Packing a small helical binder against a mixed greasy and polar thioesterase surface

The chemical problem here is a surface of two characters. The target is a PaaI family thioesterase from Novosphingobium, and the site combines a helix rich in aromatic and aliphatic side chains with strands and loops that expose backbone polar groups. A binder has to cover the first without leaving the second unsatisfied. Thioesterases of this kind cleave acyl thioesters, often those of coenzyme A.

No laboratory binding results enter this discussion: every structure and every outcome is a computed prediction.

Target sequence: MILRCEGERSARVRLLDVERRHSNLHGNIHGGVTLAFIDVAMFATTFSVLGPEIYGAVTLDLHNQFIGAGLIGKPLDVVCEVMRETGRMVFLRGTVEQDDNLVSSFLGTLRKPSAR

Starting binder, a 69-residue minibinder: NRKEFYVRLLNALFELINKEFGEGLVSPPELASFAAFAAEKEKEKKKEGKSDEEIIEEIPKEYIKKLKQ

The two are predicted to dock like this:
Amino acid sequence: MILRCEGERSARVRLLDVERRHSNLHGNIHGGVTLAFIDVAMFATTFSVLGPEIYGAVTLDLHNQFIGAGLIGKPLDVVCEVMRETGRMVFLRGTVEQDDNLVSSFLGTLRKPSAR
Amino acid sequence: NRKEFYVRLLNALFELINKEFGEGLVSPPELASFAAFAAEKEKEKKKEGKSDEEIIEEIPKEYIKKLKQ
């Protein structure tokens, strides 16, 4: 994976290639694999914006809308933004893209660790 | 400026993972493990007078070395 800064509170996370075992027979990436990548990207984006003290954060929810097919054999990108941080929560939004193809859009929430 | 440091730090980890293990997902538990390691080691290395560049070079390599034991 490769991480790139996209703005003050956003990042682009690129998975360089999705292996064929993660697709159906037509080369479409399984939806569950895309969701797993979004989950990783939300954490990586939050780490890049807020730093390592979020190490105990957990995903509370992920609301995803699949829009187009994701294809193996080329990079898959998540563009993710921290919308708001509170004492307990990190609210995120983003898209999953391949080139100019929109694969999905999502909203997510991380719960920050207790100070203890 | 601090965000750029964390982006560079995490990306250095991803580059080492790609070289050592090939392209693939790094799970949230593994990223959290690295984050905990980095939080502790960054403090130590700053007290030792290390630069941001030295920290970005050293922490990911030390983490990967620890995993391979």

In the starting model, the binder's helix 1 lies along the target's first strand (L3, C5) and reaches F47 on the target helix. A loop follows, near the target's M1, L15 and L16. The binder's helix 2 then covers F43 and F47 and the loop around P52 and Y55. Each candidate below was compared with the best design so far.

1. The first candidate carried two replacements, S27V in the loop and A32L in helix 2. S27 made only marginal contact with the target's V40, while A32 sat against F43 and Y55. The pair ranked worse, so the starting design stayed in place. V27 was as marginal as the serine had been. L32 kept F43, swapped Y55 for G56 and A57, and the binder's K3 and E23 each lost a contact elsewhere. These contacts don't clearly explain the drop.

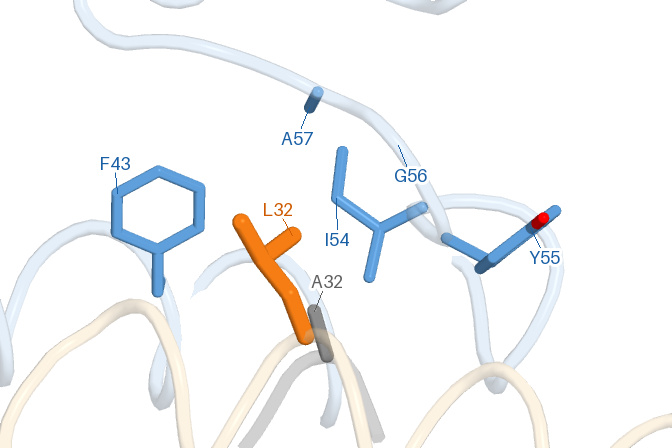
Close-up of A32L, with the old side chain in gray, the new one in orange and the target's F43, I54, Y55, G56 and A57 in blue. Only one of the repeated predictions is pictured each time, with dashes for its possible hydrogen bonds; the description keeps to bonds found in a majority of the models.

2. Next came P28Y and A35I, both in helix 2. P28 touched the target's D39 and V40; A35 touched F47, P52 and Y55. The candidate was predicted to bind about as tightly as before, and it was not adopted. Y28 moved to F43 and its side chain hydrogen-bonded to the backbone of A57, while I35 gained F43 but lost P52. E23 also lost contacts. The likeliest reading is that new contacts and lost ones roughly cancelled.

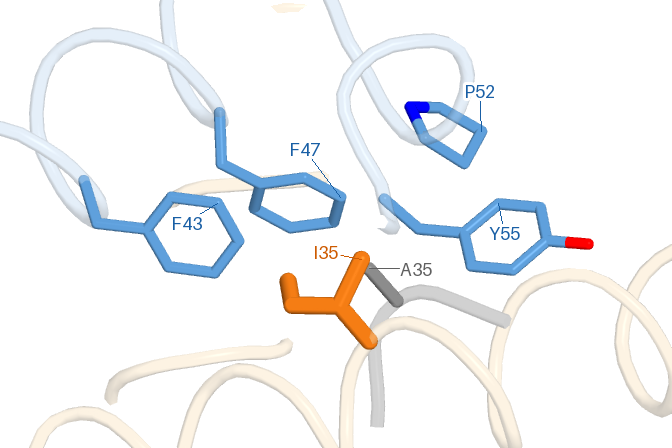
Close-up of A35I with the target's F43, F47, P52 and Y55.

3. N11I was a single replacement in the middle of helix 1. The N11 side chain hydrogen-bonded to the backbone of the target's L3 and also lay against that residue. The candidate ranked worse, and N11 was kept. The model could not place I11 with confidence. A plausible reason is that isoleucine's hydrocarbon side chain cannot make the hydrogen bond that asparagine made.

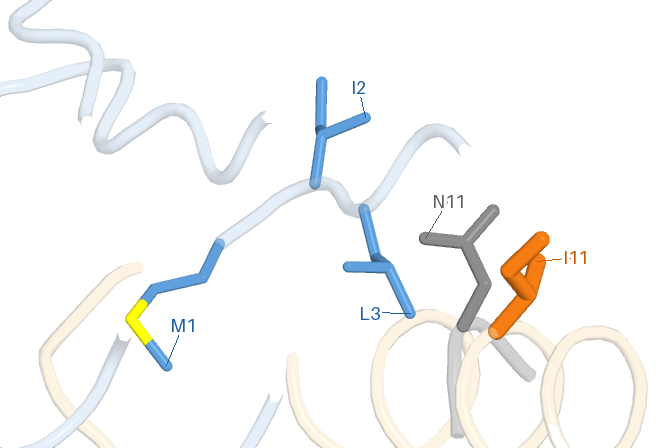
Close-up of N11I with the target's M1, I2 and L3.

4. This candidate joined E23Q, in the loop, to A32I, in helix 2. The E23 side chain hydrogen-bonded to the backbone of the target's M1 and L16 and rested on L15 and L16; A32 touched F43 and Y55. Predicted binding was essentially unchanged, and the best design so far stood. Q23 held no lasting contact with the target, and I32 kept only F43. Meanwhile V7 reached C5, and the backbone of G24 hydrogen-bonded to that of M1. Perhaps E23's contacts were worth little, though the paired edit could be hiding a cost.

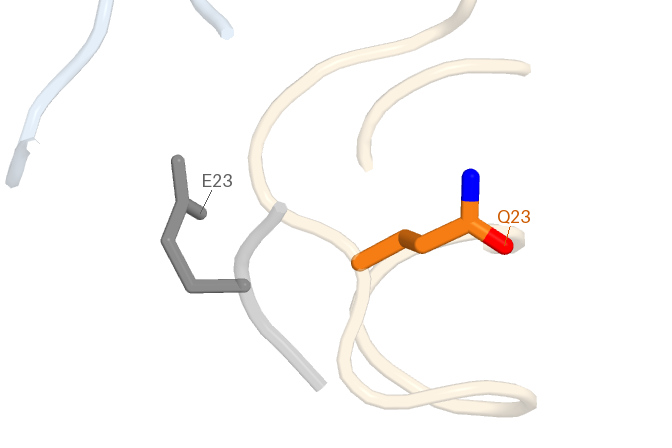
Close-up of E23Q, with the old binder laid onto the new pose and no target residue close enough to be drawn.

5. Two neighbours in helix 1 changed together, L10W and N11Q. L10 was lodged against the target's L3, A44 and F47, and N11 held its hydrogen bond to the L3 backbone. The modelled interaction became far weaker, and neither replacement was kept. Neither new side chain could be placed with confidence. Both edits enlarge the side chain, so crowding is a reasonable suspicion, but the pair cannot be separated here.

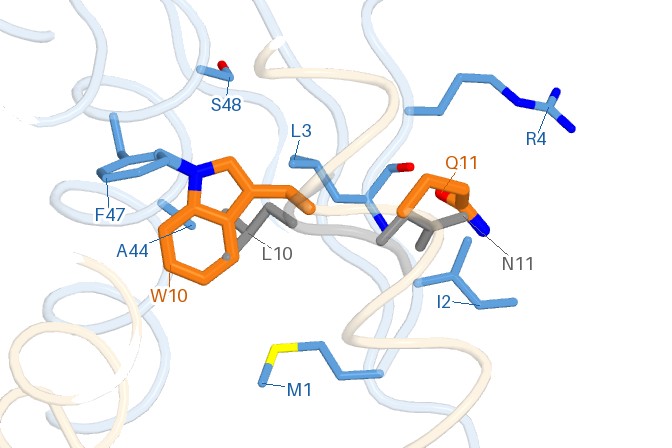
Close-up of L10W and N11Q with the target's M1, I2, L3, R4, A44, F47 and S48.

6. L10W appeared again, this time with L9M beside it. L9 made only slight contact with the target's F47, while L10 touched L3, A44 and F47. The candidate ranked worse, and both leucines stayed. W10 now had a defined position against L3, F43 and F47, without A44, and M9 had no lasting contact. V7 gained C5 and L31 gained V40, but A35 lost P52 and E23 lost L15. Tryptophan's bulk may have disturbed the surrounding fit.

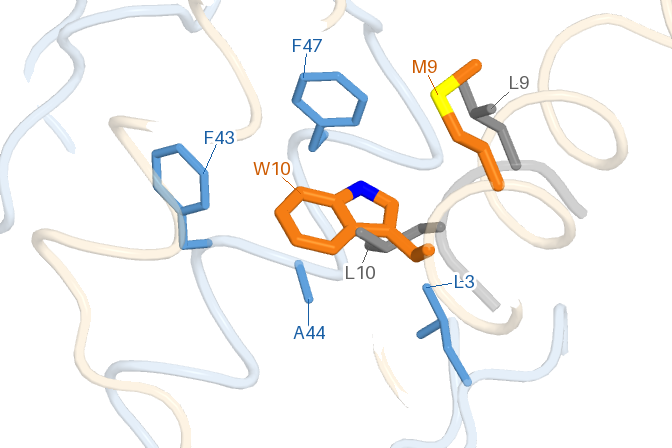
Close-up of L10W and L9M with the target's L3, F43, A44 and F47.

7. F14I, near the end of helix 1, was combined with A39E in helix 2. F14 lay on the target's M1 and L3, and A39 on P52. Together they were predicted to diminish binding, so the best design so far was unchanged. I14 kept M1 but lost L3, and E39 still touched P52. E23 also lost its hydrogen bonds to the backbone of M1 and L16. Isoleucine is smaller than phenylalanine and has no ring, which may explain the lost L3 contact, but the share owed to A39E is unknown.

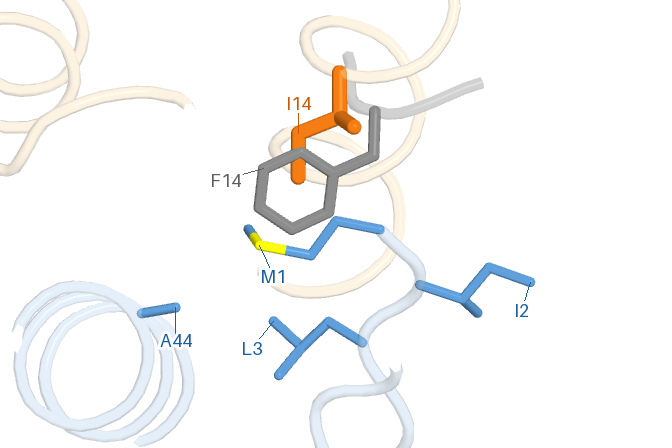
Close-up of F14I with the target's M1, I2, L3 and A44.

8. L10F was paired with E23P. As before, L10 touched the target's L3, A44 and F47, and E23 reached the backbone of M1 and L16 as well as the L15 and L16 side chains. This candidate was also predicted to bind more weakly, and it was set aside. Neither F10 nor P23 could be placed with confidence. An aromatic ring may be too large for the space L10 occupies, although the proline could have contributed.

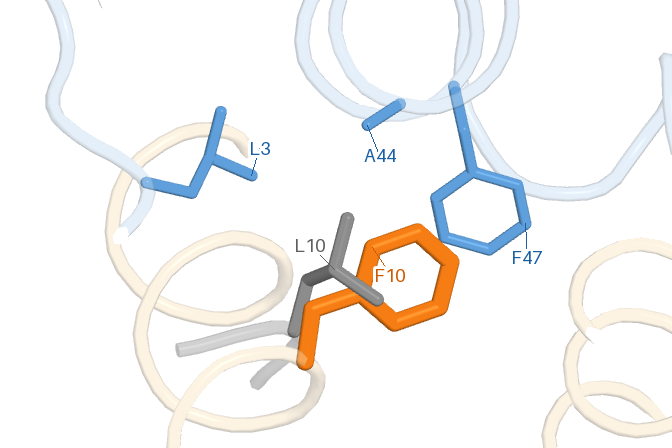
Close-up of L10F with the target's L3, A44 and F47.

9. A39V was tried alone, late in helix 2, where A39 touched only the target's P52. It was predicted to bind more tightly and became the best design so far, so V39 is carried forward. V39 covered P52, E53 and Y55, and V7 picked up C5, while E23 lost L15. Because nothing else changed, the gain belongs to this replacement. The probable reason is size: valine offers more nonpolar surface than alanine.

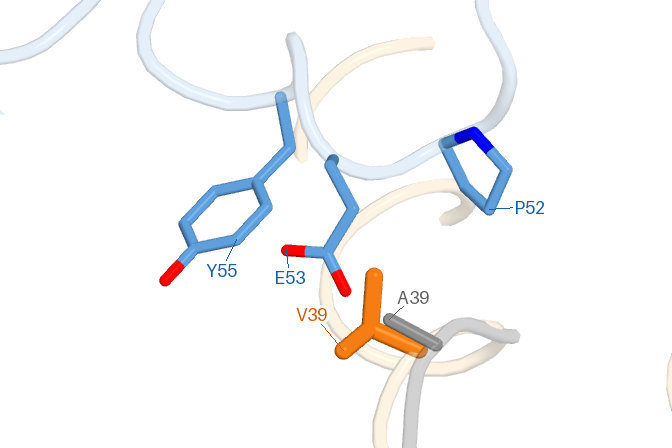
Close-up of A39V with the target's P52, E53 and Y55.

10. On the V39 background, L10V was combined with A36Y. L10 touched the target's L3, A44 and F47; A36, in helix 2, touched Y55. The candidate ranked far worse, and neither edit was retained. V10 kept L3 and F47 but lost A44, and Y36 still met Y55. K3 gained a hydrogen bond to the E8 backbone, while Y6 lost S48 and F34 lost F47. Valine is shorter than leucine and may underfill the site, but A36Y could equally be to blame.

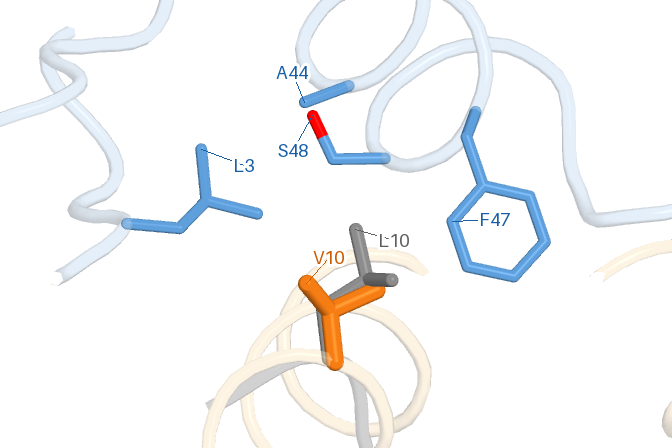
Close-up of L10V with the target's L3, A44, F47 and S48.

11. N11W put a large aromatic in place of the asparagine whose side chain hydrogen-bonded to the backbone of the target's L3. The modelled interaction got weaker, and N11 remained. W11 lay against I2 and L3, F14 gained both of those residues, and N18 hydrogen-bonded to the M1 backbone. What disappeared was the hydrogen bond from position 11 to L3. Extra nonpolar contact apparently did not make up for it.

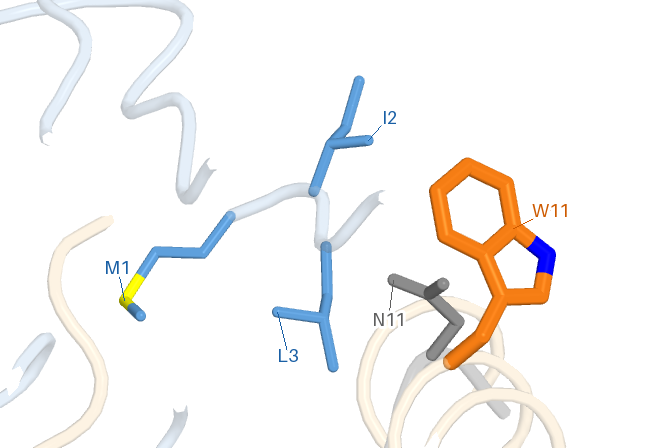
Close-up of N11W with the target's M1, I2 and L3.

12. Y6L, early in helix 1, came with E23R in the loop. Y6 touched the target's F47, S48, G51 and P52, and the E23 side chain hydrogen-bonded to the backbone of M1 and L16. The result was roughly level with the best design so far, which was kept. L6 retained all but P52, and R23 had no lasting contact. G24 formed a backbone hydrogen bond with M1, while V7, L25 and F34 each lost a contact. Leucine seems able to supply most of the nonpolar contact that tyrosine gave.

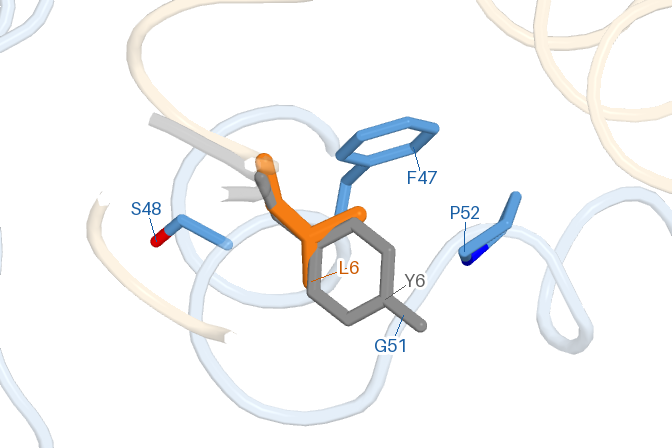
Close-up of Y6L with the target's F47, S48, G51 and P52.

13. L10N and F14I both fell in helix 1. L10 sat against the target's L3, A44 and F47, and F14 against M1. Binding was predicted to be far weaker, and both original residues stayed. Neither replacement could be placed with confidence. A polar amide among nonpolar neighbours is a likely problem at position 10, but F14I changed too, so the loss cannot be divided.

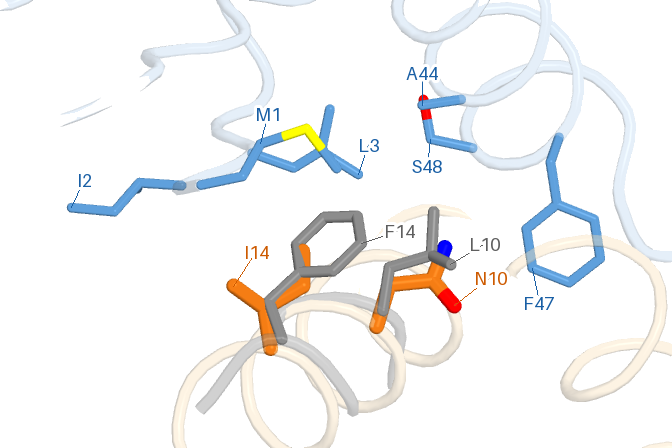
Close-up of L10N and F14I with the target's M1, I2, L3, A44, F47 and S48.

14. E4D accompanied L10S, again in helix 1. E4 had no lasting contact with the target; L10 had its usual L3, A44 and F47. The candidate ranked far worse and was dropped. D4 was as detached as E4, and S10 made only faint contact with L3 and F47. K3 gained a hydrogen bond to the E8 backbone, and V39 lost E53. The contacts point towards serine being too small and polar at position 10, without proving it.

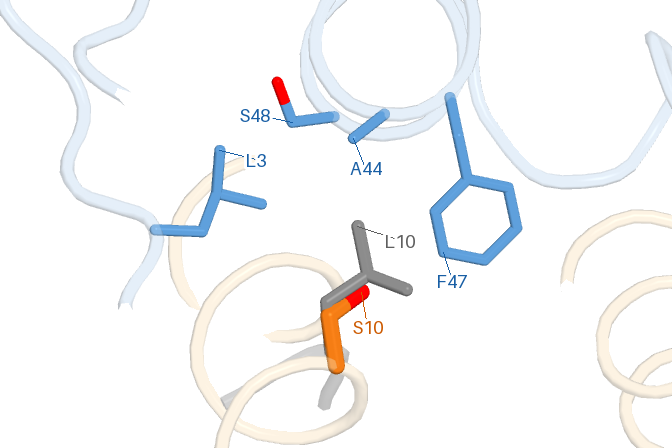
Close-up of L10S with the target's L3, A44, F47 and S48.

15. K3R, at the start of helix 1, was joined by A32K in helix 2. K3 touched the target's C5, E8 and V49, and its side chain hydrogen-bonded to the backbone of G7 and S10; A32 touched F43. The pair was predicted to boost binding and became the best design so far, so R3 and K32 are carried forward with V39. R3 lay on C5, S48 and V49 and hydrogen-bonded to the backbone of G7, E8 and S10 and to S48. K32 kept F43 and hydrogen-bonded to the A57 backbone. L10 exchanged L3 for S48. The added polar contacts probably helped, but the two edits were not separated.

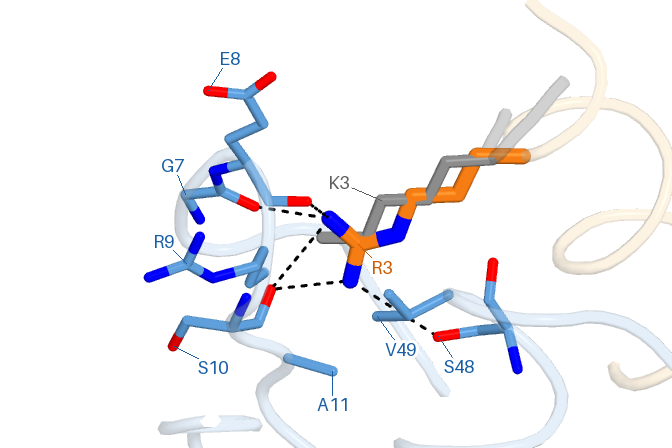
Close-up of K3R with the target's G7, E8, R9, S10, A11, S48 and V49.

16. L31G and V39R both altered helix 2. L31 was set against the target's V40, F43 and A44, and V39 against P52, E53 and Y55. The candidate ranked far worse, and L31 and V39 were kept. G31 had no lasting contact, and R39 held P52 and Y55 but not E53. The G24 backbone hydrogen bond to M1 also vanished. Glycine has no side chain with which to cover a nonpolar patch, a likely part of the loss, though V39R may have added to it.

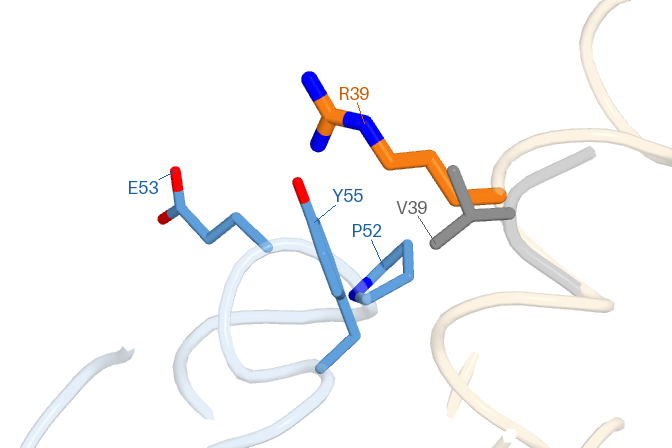
Close-up of V39R with the target's P52, E53 and Y55.

17. F14I returned, now with G24T in the loop. F14 touched the target's M1, and the backbone of G24 hydrogen-bonded to that of M1. Predicted binding fell by a large margin, and the best design so far held. Yet I14 still touched M1, and T24 kept the backbone hydrogen bond. L10 shifted from S48 back to L3 and A44, and L31 lost V40 and A44. These modest changes don't account for so large a drop.

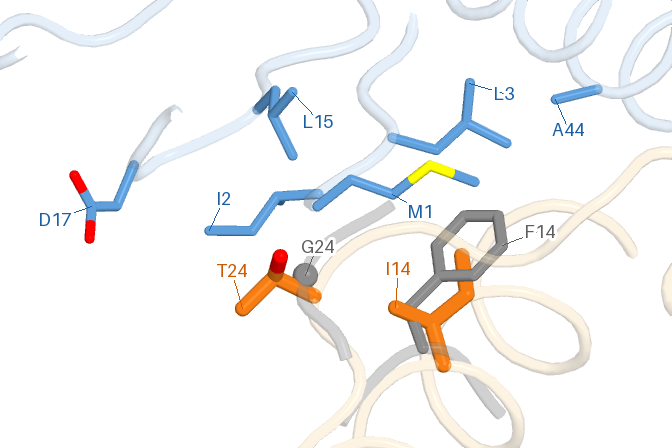
Close-up of G24T and F14I with the target's M1, I2, L3, L15, D17 and A44.

18. Y6L was tried once more, now with P28L at the start of helix 2. Y6 touched the target's F47, G51 and P52, and P28 touched D39 and V40. This candidate was predicted to bind more tightly and became the best design so far, with L6 and L28 joining R3, K32 and V39. L6 met F47, S48 and G51, while L28 met V40 and F43. L25 gained V40 as L31 lost it. Leucine's nonpolar side chain suits V40 and F43, but the gain belongs to the pair.

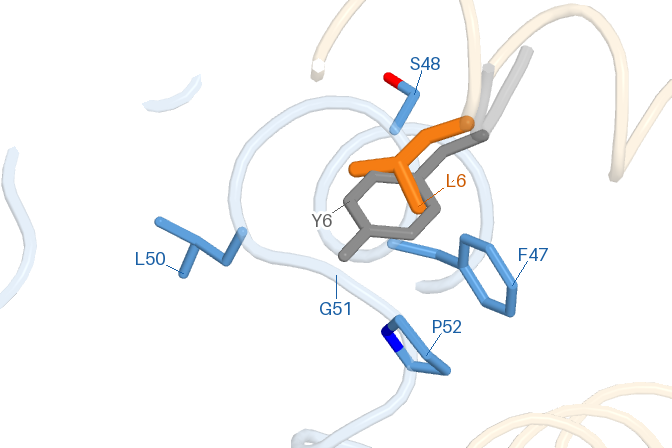
Close-up of Y6L with the target's F47, S48, L50, G51 and P52.

That last candidate is the overall best. It carries K3R, Y6L, P28L, A32K and A39V, and is predicted to bind far more tightly than the starting design.

Final binder: NRREFLVRLLNALFELINKEFGEGLVSLPELKSFAAFAVEKEKEKKKEGKSDEEIIEEIPKEYIKKLKQ

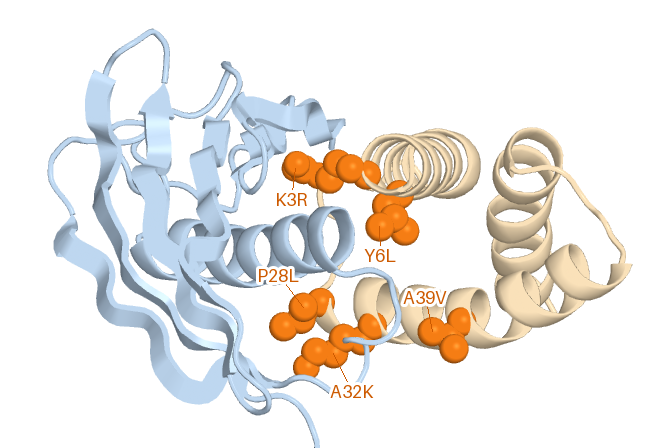
The whole final complex, with the target in pale blue, the binder in pale orange and the side chains that differ from the start as orange spheres.

What does this target want from a binder? The predictions favor a nonpolar core along the target's helix, with polar side chains reaching exposed backbone at its edges. At position 10, leucine outranked every candidate carrying tryptophan, phenylalanine, valine, asparagine or serine, though each came with a second edit. A medium-sized nonpolar side chain is the safest choice there. Leucines at 28 and 31 cover V40, F43 and A44 between them, and L6 suits F47; the support for each comes from paired edits.

Position 11 favors asparagine, whose side chain hydrogen-bonds to the L3 backbone. Isoleucine and tryptophan each ranked worse alone, and glutamine did so alongside L10W. Position 3 favors a long, positively charged side chain that can reach the backbone of G7, E8 and S10, with arginine apparently a good choice. Lysine at 32 may help by reaching the A57 backbone. At position 39, valine's benefit against P52, E53 and Y55 is the clearest, since it was tested alone; the candidates with charged residues there ranked worse, but in company.

It seems wise to keep F14, since every candidate with isoleucine there fell, always with another edit. Position 23 looks more tolerant: glutamine and arginine lost the glutamate's contacts without a clear change in rank, though proline appeared in a weaker candidate. The main things to avoid are polar or poorly sized side chains at position 10, losing the asparagine at 11, and stripping the side chain from 31.